The target is a DNA-binding MarR family transcriptional regulator from Actinomycetes.

Target sequence: MHSSDAPEGASPPDKLWSLVTWLVGHVYVDSRRLVTDAFGNSTSRTDLAVLAGLAEYGPVSQAVLGRRLGMNLGDMVAVLKRLEAQAWVTRREDPQDRRRHTIAITDDGAAALDRLEERALAAQAELLEPLSPPQREQLVTLLQTIVGHHRDYRRPEGGASGTPA

Starting nanobody, numbered sequentially along the chain: QVQLQESGGGLVQAGGSLRLSCAASGSISNIFTMGWYRQAPGKQRELVAAINKVGDTTYANSVKGRFTISRDNAANTVYLQMNSLKPEDTAVYYCNVEKAVSKYDDISYWGQGTQVTVSS

The two are predicted to dock like this:
């Protein structure tokens, strides 16, 4: 006799419970809720990503920033306008083309980055509460491996190879 | 090339109102954001307000509740209604548009600027 007396509304079907793609979807939903709660209504995960990128890279063009972060133009511009509105970043004219800009983080932006990072880590700790410290480290490493693989795969290959056969 | 025609600046007493407008012409396809920046003497140019094609708006904290940005997509014109003006709002106001040129890249076009002076 299997555990057919589990409480109503218990775990999902066993076949789904072993599928990483299904599990990640559910973890993603909880992750979004926790991060949203931690950041509030005026700040998003992409705000953190852009500030972190600028702090690490130094002043860079909007195009370089978007490429490095994997953000499309519309989202990048929306984030940068929001960060400009708070004086967390500045736009400086490119010396060679005044229609283009170099984006830089401000002192207020760096302070905001520290606060947002602290909130993000707290949300992460809440998400990962059932895991031990070694399990959390292992999870991060495994996720980085998966993300890194698929990020590299999405980069365009040169040439005319076209669609896979 | 995008040309920007600004109007509506001037001198006004504190507490007064002004309405700025900016019409874009020329190669106006792929303009996805329009907005206003301002620059007071000796200060860096700062965002005042921006609006995208679907009407989502962004405002600097110093102007929220007092300024309203709006956009007429058919006329490619952006407006800034400025109410409850304060002496600190005194600046040259620049129209700005962002035009997409590739997947990750845009270029900005700027108006000539219009002076707004708020007397105390």
């Amino acid at each position: 006799m299997h555990s057919s007396d589990a409480p109503e509304g218990a775990s999902p079907p066993d076949k789904l419970w072993s599928l990483v793609t299904w599990l990640v979807g559910h973890v993603y939903v909880d992750s979004r809720r926790l991060v949203t709660d931690a950041f509030g209504n005026s700040t998003s995960r992409t705000d953190l990503a852009v500030l972190a990128g600028l702090a690490e890279y130094g002043p860079v063009s909007q195009a370089v920033l978007g490429r490095r972060l994997g953000m499309n133009l519309g989202d990048m511009v929306a984030v940068l306008k929001r960060l400009e509105a708070q004086a967390w970043v500045t736009r400086r004219e490119d010396p060679q083309d005044r229609r283009r800009h170099t984006i830089a983080i401000t002192d207020d932006g760096a302070a905001a980055l520290d606060r947002l990072e602290e909130r993000a880590l707290a949300a992460q700790a809440e998400l990962l509460e059932p895991l031990s410290p070694p399990q959390r480290e292992q999870l991060v490493t495994l996720l980085q491996t998966i993300v890194g693989h698929h990020r590299d795969y999405r980069r365009p290959e040169g040439g005319a190879s076209g669609t896979p056969a | 090339q995008v040309q920007l025609q600004e109007s509506g600046g001037g001198l006004v007493q504190a507490g007064g109102s002004l309405r700025l407008s900016c019409a874009a012409s020329g190669s106006i396809s792929n303009i996805f954001t329009m907005g206003w920046y301002r620059q007071a003497p000796g200060k860096q140019r700062e965002l005042v307000a921006a609006i995208n094609k679907v009407g989502d708006t962004t405002y600097a904290n110093s102007v929220k509740g007092r300024f309203t940005i709006s956009r007429d997509n058919a006329a490619n014109t952006v407006y800034l209604q400025m109410n409850s003006l304060k002496p600190e709002d005194t600046a040259v106001y620049y129209c700005n548009v962002e035009k997409a040129v590739s997947k990750y890249d845009d270029i900005s076009y700027w108006g000539q600027g219009t002076q707004v002076t708020v007397s105390s």

All structures here are computed, and each outcome is a prediction of how binding changes rather than a measurement.

The first candidate, T58I+D105E+D106Y, is predicted to strengthen binding. In CDR2, Thr58 only grazes the target, whereas Ile58 rests against the helical Lys81 and Arg82. In CDR3, Glu105 keeps the salt bridge to target Arg100 and adds packing against it. Tyr106 hydrogen-bonds to target Gln62 through its backbone and extends the packing from Leu73 to Gln62 and Val77. The added nonpolar contact may explain the gain, though no single substitution can be credited yet. All three enter the current lead.

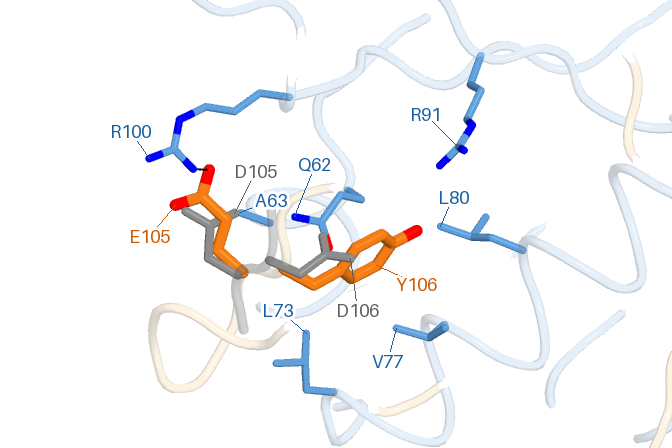
D106Y and D105E near target Gln62, Leu73, Val77 and Arg100, with old side chains in gray, new ones in orange and target residues in blue. Throughout, dashed lines are the polar contacts of just the one model drawn; some don't hold up in repeat predictions, and the text doesn't count them.

Y109W, in CDR3, comes out behind in the prediction. The larger ring packs against target Arg99, which tyrosine hardly reaches, but the binder's Phe32 loses contact with target Leu73. Whether that loss accounts for the result is unclear. Tyr109 stays.

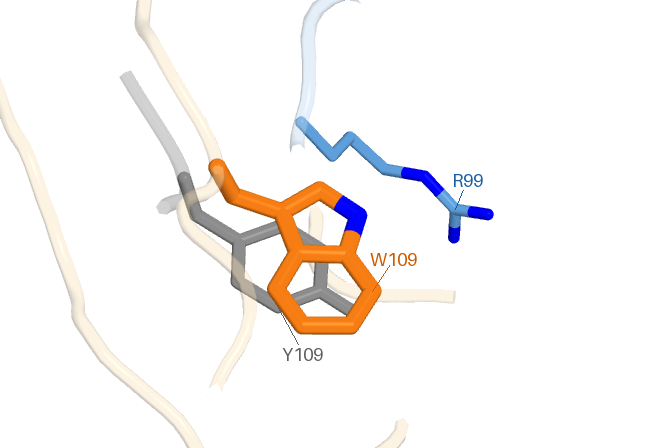
Y109W beside target Arg99.

With S108R, also in CDR3, the calculation finds little difference. Arginine preserves serine's backbone hydrogen bond to target Arg99 and packs on the strand residues Arg91 and His101. It also brings positive charge close to the target's Lys81 and Arg91, and binder Tyr37 loses its hydrogen bond to Arg91. Gains and costs may cancel, and Ser108 is retained.

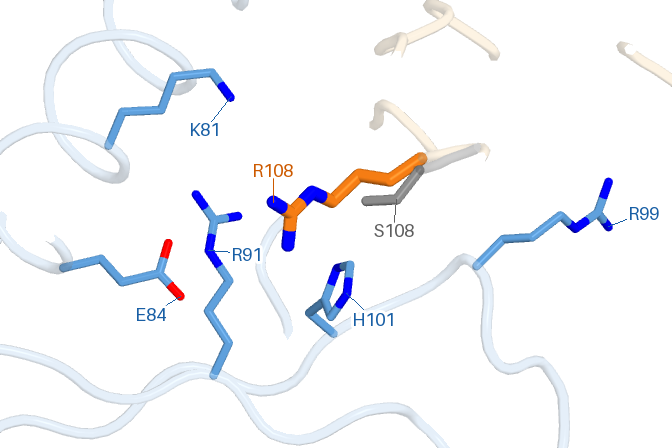
S108R among target Lys81, Arg91, Arg99 and His101.

Y106D, which restores the starting residue, is disfavored by the calculation. Aspartate still contacts target Gln62 and Leu73 and forms a salt bridge with Arg91, but gives up the ring's packing on Gln62 and Val77. Covering this partly nonpolar helical surface appears to be worth more than the charge pair, so the lead keeps Tyr106.

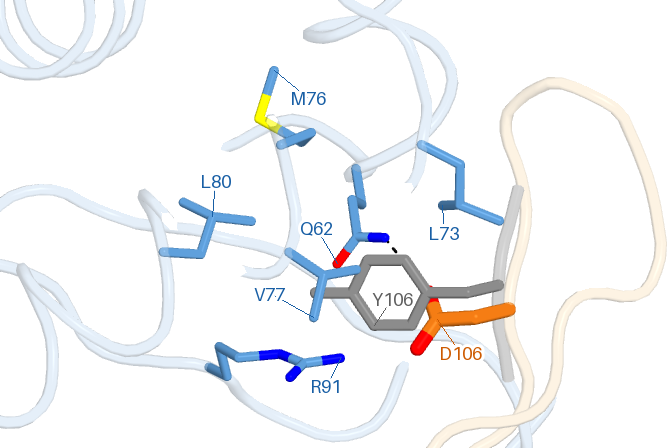
Y106D with target Gln62, Leu73, Val77 and Arg91.

A50K is predicted to weaken binding greatly, and no reliable complex emerges. Ala50, in CDR2, lies directly against target Lys81. A long, positive side chain there would probably crowd that lysine and repel it. The alanine remains.

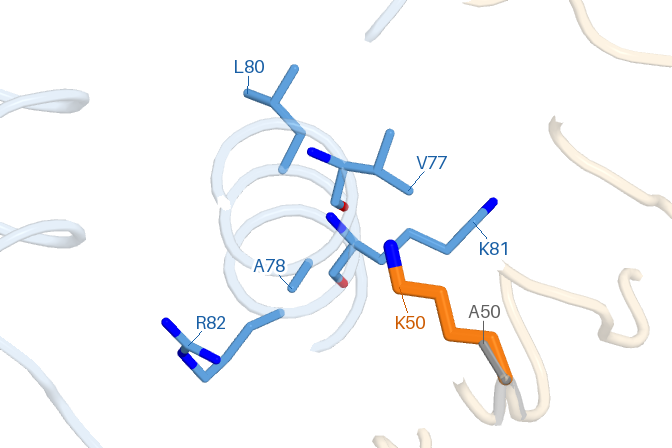
A50K laid onto the current lead's pose, near target Val77, Ala78, Lys81 and Arg82.

The CDR3 candidate A100L+I107T+S108D falls far behind in the prediction and is dropped. In the lead, Ala100 only brushes target Leu73, Ile107 packs against the loop residues Arg99 and Arg100, and Ser108 bonds to Arg99 backbone to backbone. The variant cannot be placed with confidence, so its contacts are unknown. Shrinking residue 107 could remove useful packing, but any of the three substitutions may be responsible.

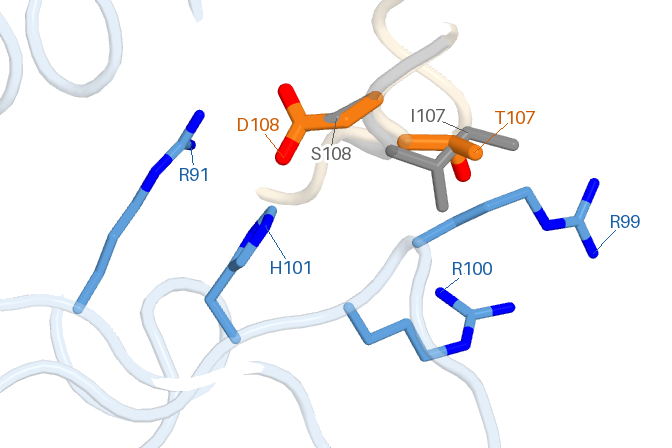
S108D and I107T laid onto the current lead's pose, beside target Arg91, Arg99, Arg100 and His101.

I58G is far inferior by the score, again without a dependable binding pose. Glycine removes the side chain that lies against target Lys81 and Arg82, and it may also loosen the binder's backbone around CDR2. Either effect could unsettle this edge of the interface. Ile58 is kept.

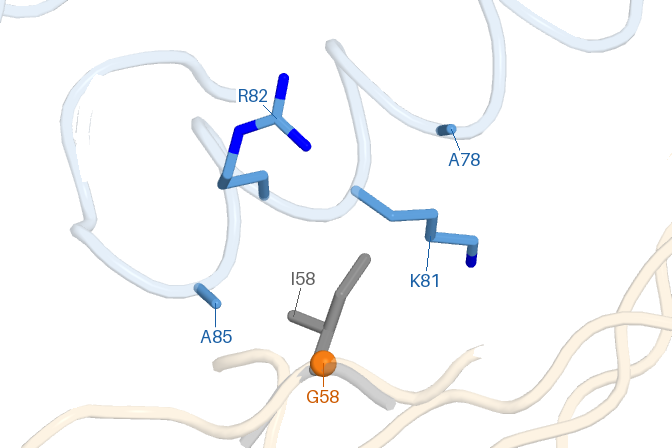
I58G next to target Ala78, Lys81, Arg82 and Ala85.

The calculation disfavors K103T+I107L+S108N. Thr103 is as marginal a contact as the lysine, Leu107 still packs on target Arg99 and Arg100, and Asn108 adds hydrogen bonds to Arg91 and the Arg99 backbone. Elsewhere, target Lys81 loses its hydrogen bond from binder Asn96 and its packing with binder Glu98. Those losses may outweigh the new bonds, and the lead is unchanged.

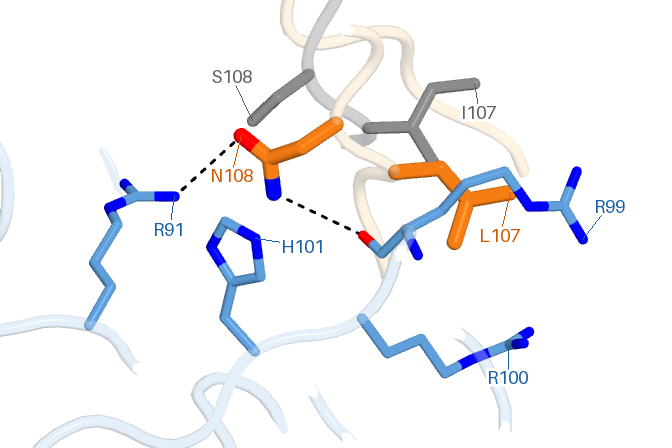
S108N and I107L with target Arg91, Arg99, Arg100 and His101.

F32E, in CDR1, leaves predicted binding about where it was. Phenylalanine covers target Leu73, Gly74 and Val77, while glutamate reaches only Val77, and binder Ile58 picks up Ala78. The aromatic ring seems dispensable even beside this nonpolar patch. With no clear gain, the substitution is not adopted.

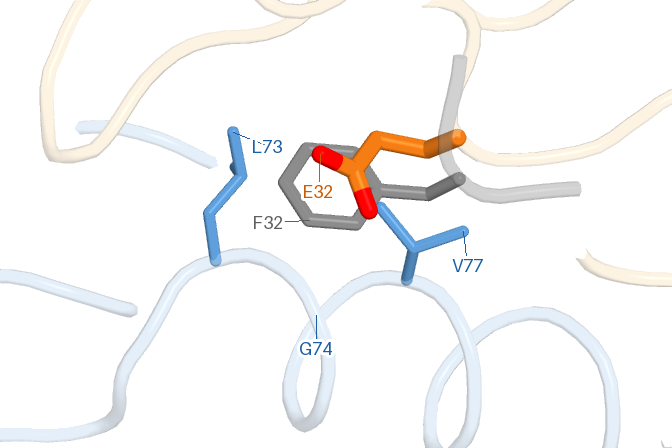
F32E at target Leu73, Gly74 and Val77.

E98D+Y106F+S108L, all in CDR3, is inferior by the score. Phe106 extends its packing to target Leu80 and His101, and Leu108 packs on Arg91 and His101. The shorter Asp98 keeps the salt bridge to target Lys81 but loses the one to Arg91, which also loses its hydrogen bond from binder Tyr37. Depriving Arg91 of polar partners is a plausible cost, although the substitutions are not separated here. None is kept.

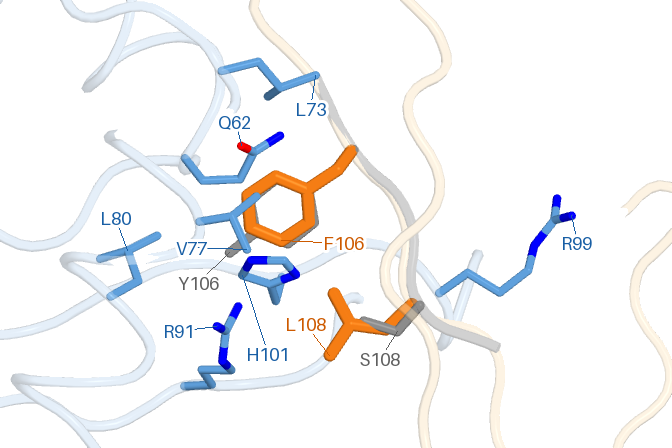
Y106F and S108L among target Gln62, Val77, Leu80, Arg91 and His101.

I107Q is strongly disfavored by the calculation and yields no trustworthy pose. Isoleucine packs against target Arg99 and Arg100, whose side chains offer nonpolar stems as well as charged tips. A flexible, polar glutamine is probably a poor substitute on that surface, and it is set aside.

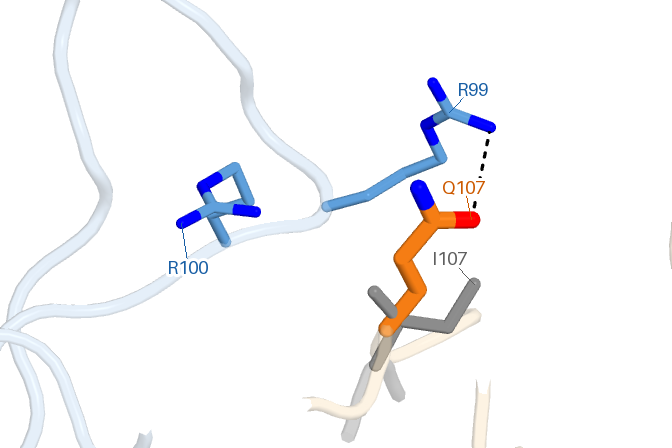
I107Q beside target Arg99 and Arg100.

I107Y comes out ahead in the prediction. Tyrosine packs on the same target arginines, and the binder's neighboring Tyr106 and Ser108 gain hydrogen bonds to target His101. Aromatic rings can lie against arginine's flat, charged end, which may seat this stretch of CDR3 more closely. Tyr107 joins the current lead.

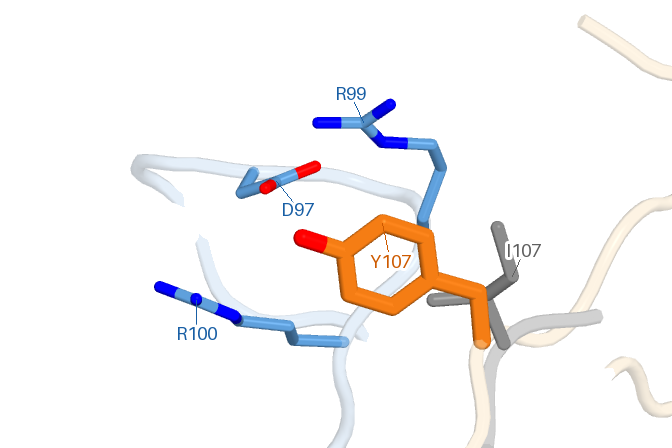
I107Y with target Asp97, Arg99 and Arg100.

The calculation favors F32L. In the current lead, Phe32 touches target Leu73 and Gly74, whereas leucine spans Leu73 and Val77. Binder Tyr106 loses its hydrogen bond to target His101. Since glutamate was tolerated at position 32, the gain may reflect a better fit in shape rather than a strict need for a nonpolar residue. Leu32 is carried forward.

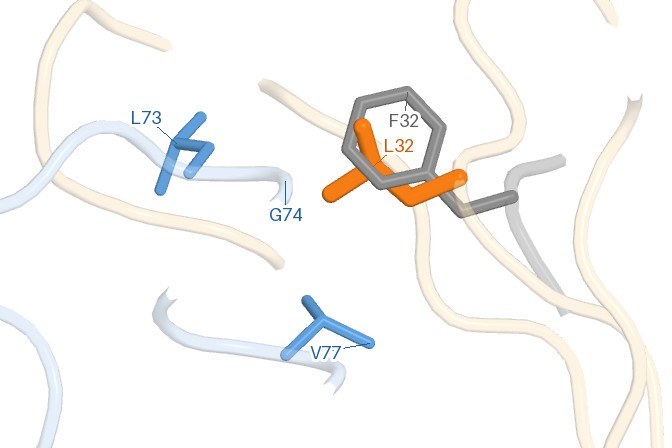
F32L at target Leu73, Gly74 and Val77.

L32M+Y104T+Y106D is predicted to weaken binding. Met32 keeps leucine's contacts, but Thr104 gives up tyrosine's packing on target Gly66, Arg67 and Gly70, along with its backbone hydrogen bond to Gln62. Asp106 still bonds to Gln62 and touches Leu73, but leaves Val77 and His101. The loss of both CDR3 rings is the likely cause, consistent with the earlier result for Y106D alone. The lead stands.

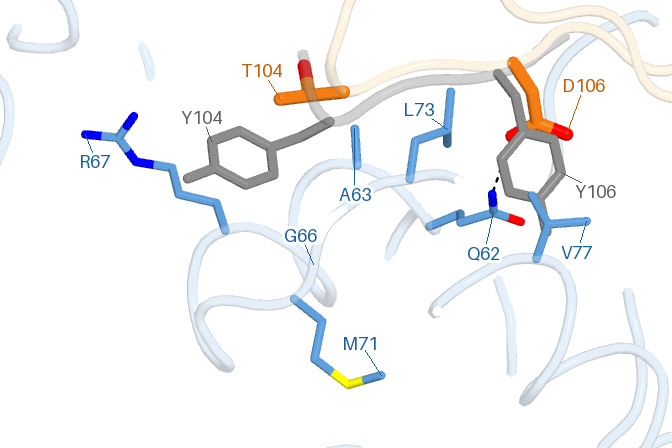
Y106D and Y104T near target Gln62, Gly66, Arg67, Leu73 and Val77.

N30G+T33V+K103E is level with the current lead by the score. In CDR1, residue 30 has no lasting target contact in either form, and Val33 packs on target Val77 as the similarly shaped threonine does. Residue 103 stays at the fringe of target Leu73 despite its reversed charge. The contacts are essentially unchanged, and the substitutions are not taken up.

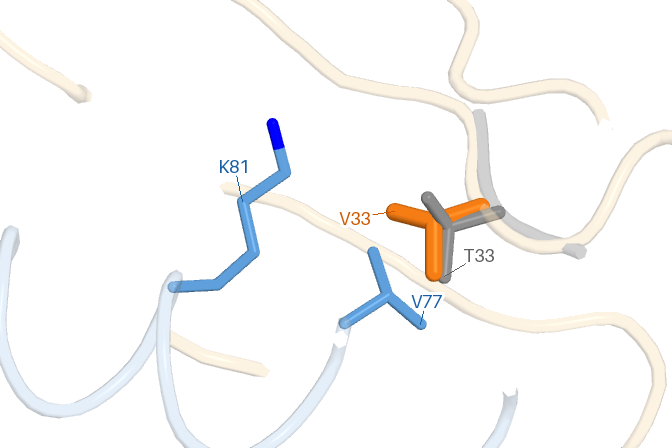
T33V beside target Val77 and Lys81.

The best design overall carries F32L+T58I+D105E+D106Y+I107Y and comes out far ahead of the starting nanobody in the prediction.

Final sequence: QVQLQESGGGLVQAGGSLRLSCAASGSISNILTMGWYRQAPGKQRELVAAINKVGDTIYANSVKGRFTISRDNAANTVYLQMNSLKPEDTAVYYCNVEKAVSKYEYYSYWGQGTQVTVSS

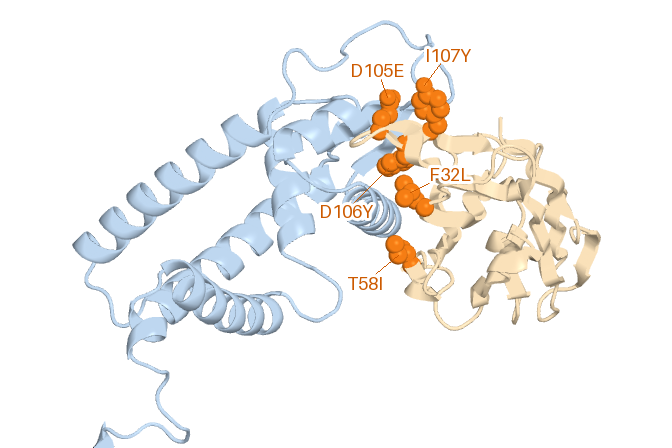
The whole final complex, with the target in pale blue, the binder in pale orange and side chains that differ from the start as orange spheres.

Against this target, the predictions favor a binder that combines polar partners for the basic residues with close packing around them. Target Lys81 is central, held by binder Tyr37, Asn96 and Glu98, with Leu47, Ala50 and Ile58 packed alongside. Tyr37 and Glu98 also engage target Arg91. Position 50 appears to need a small side chain, position 58 a substantial nonpolar one, and position 98 probably an acid long enough to reach both charges.

In CDR3, the predictions favor tyrosine at 106, against the target's Gln62, Val77 and His101, and at 107, against Arg99 and Arg100. Binder Tyr104 covers target Gly66, Arg67 and Gly70, and Glu105 pairs with Arg100, though neither was varied alone. Serine suffices at 108, where the backbone bond to target Arg99 persists in every confidently modelled replacement. Leucine is the preferred residue tried at 32, over target Leu73 and Val77, while binder positions 30, 33 and 103 appear tolerant.

The calculations argue against lysine at binder position 50, glycine at 58, aspartate at 106, glutamine at 107 and tryptophan at 109. They also suggest avoiding substitutions that gain local contacts while disturbing the network around the target's Lys81 and Arg91.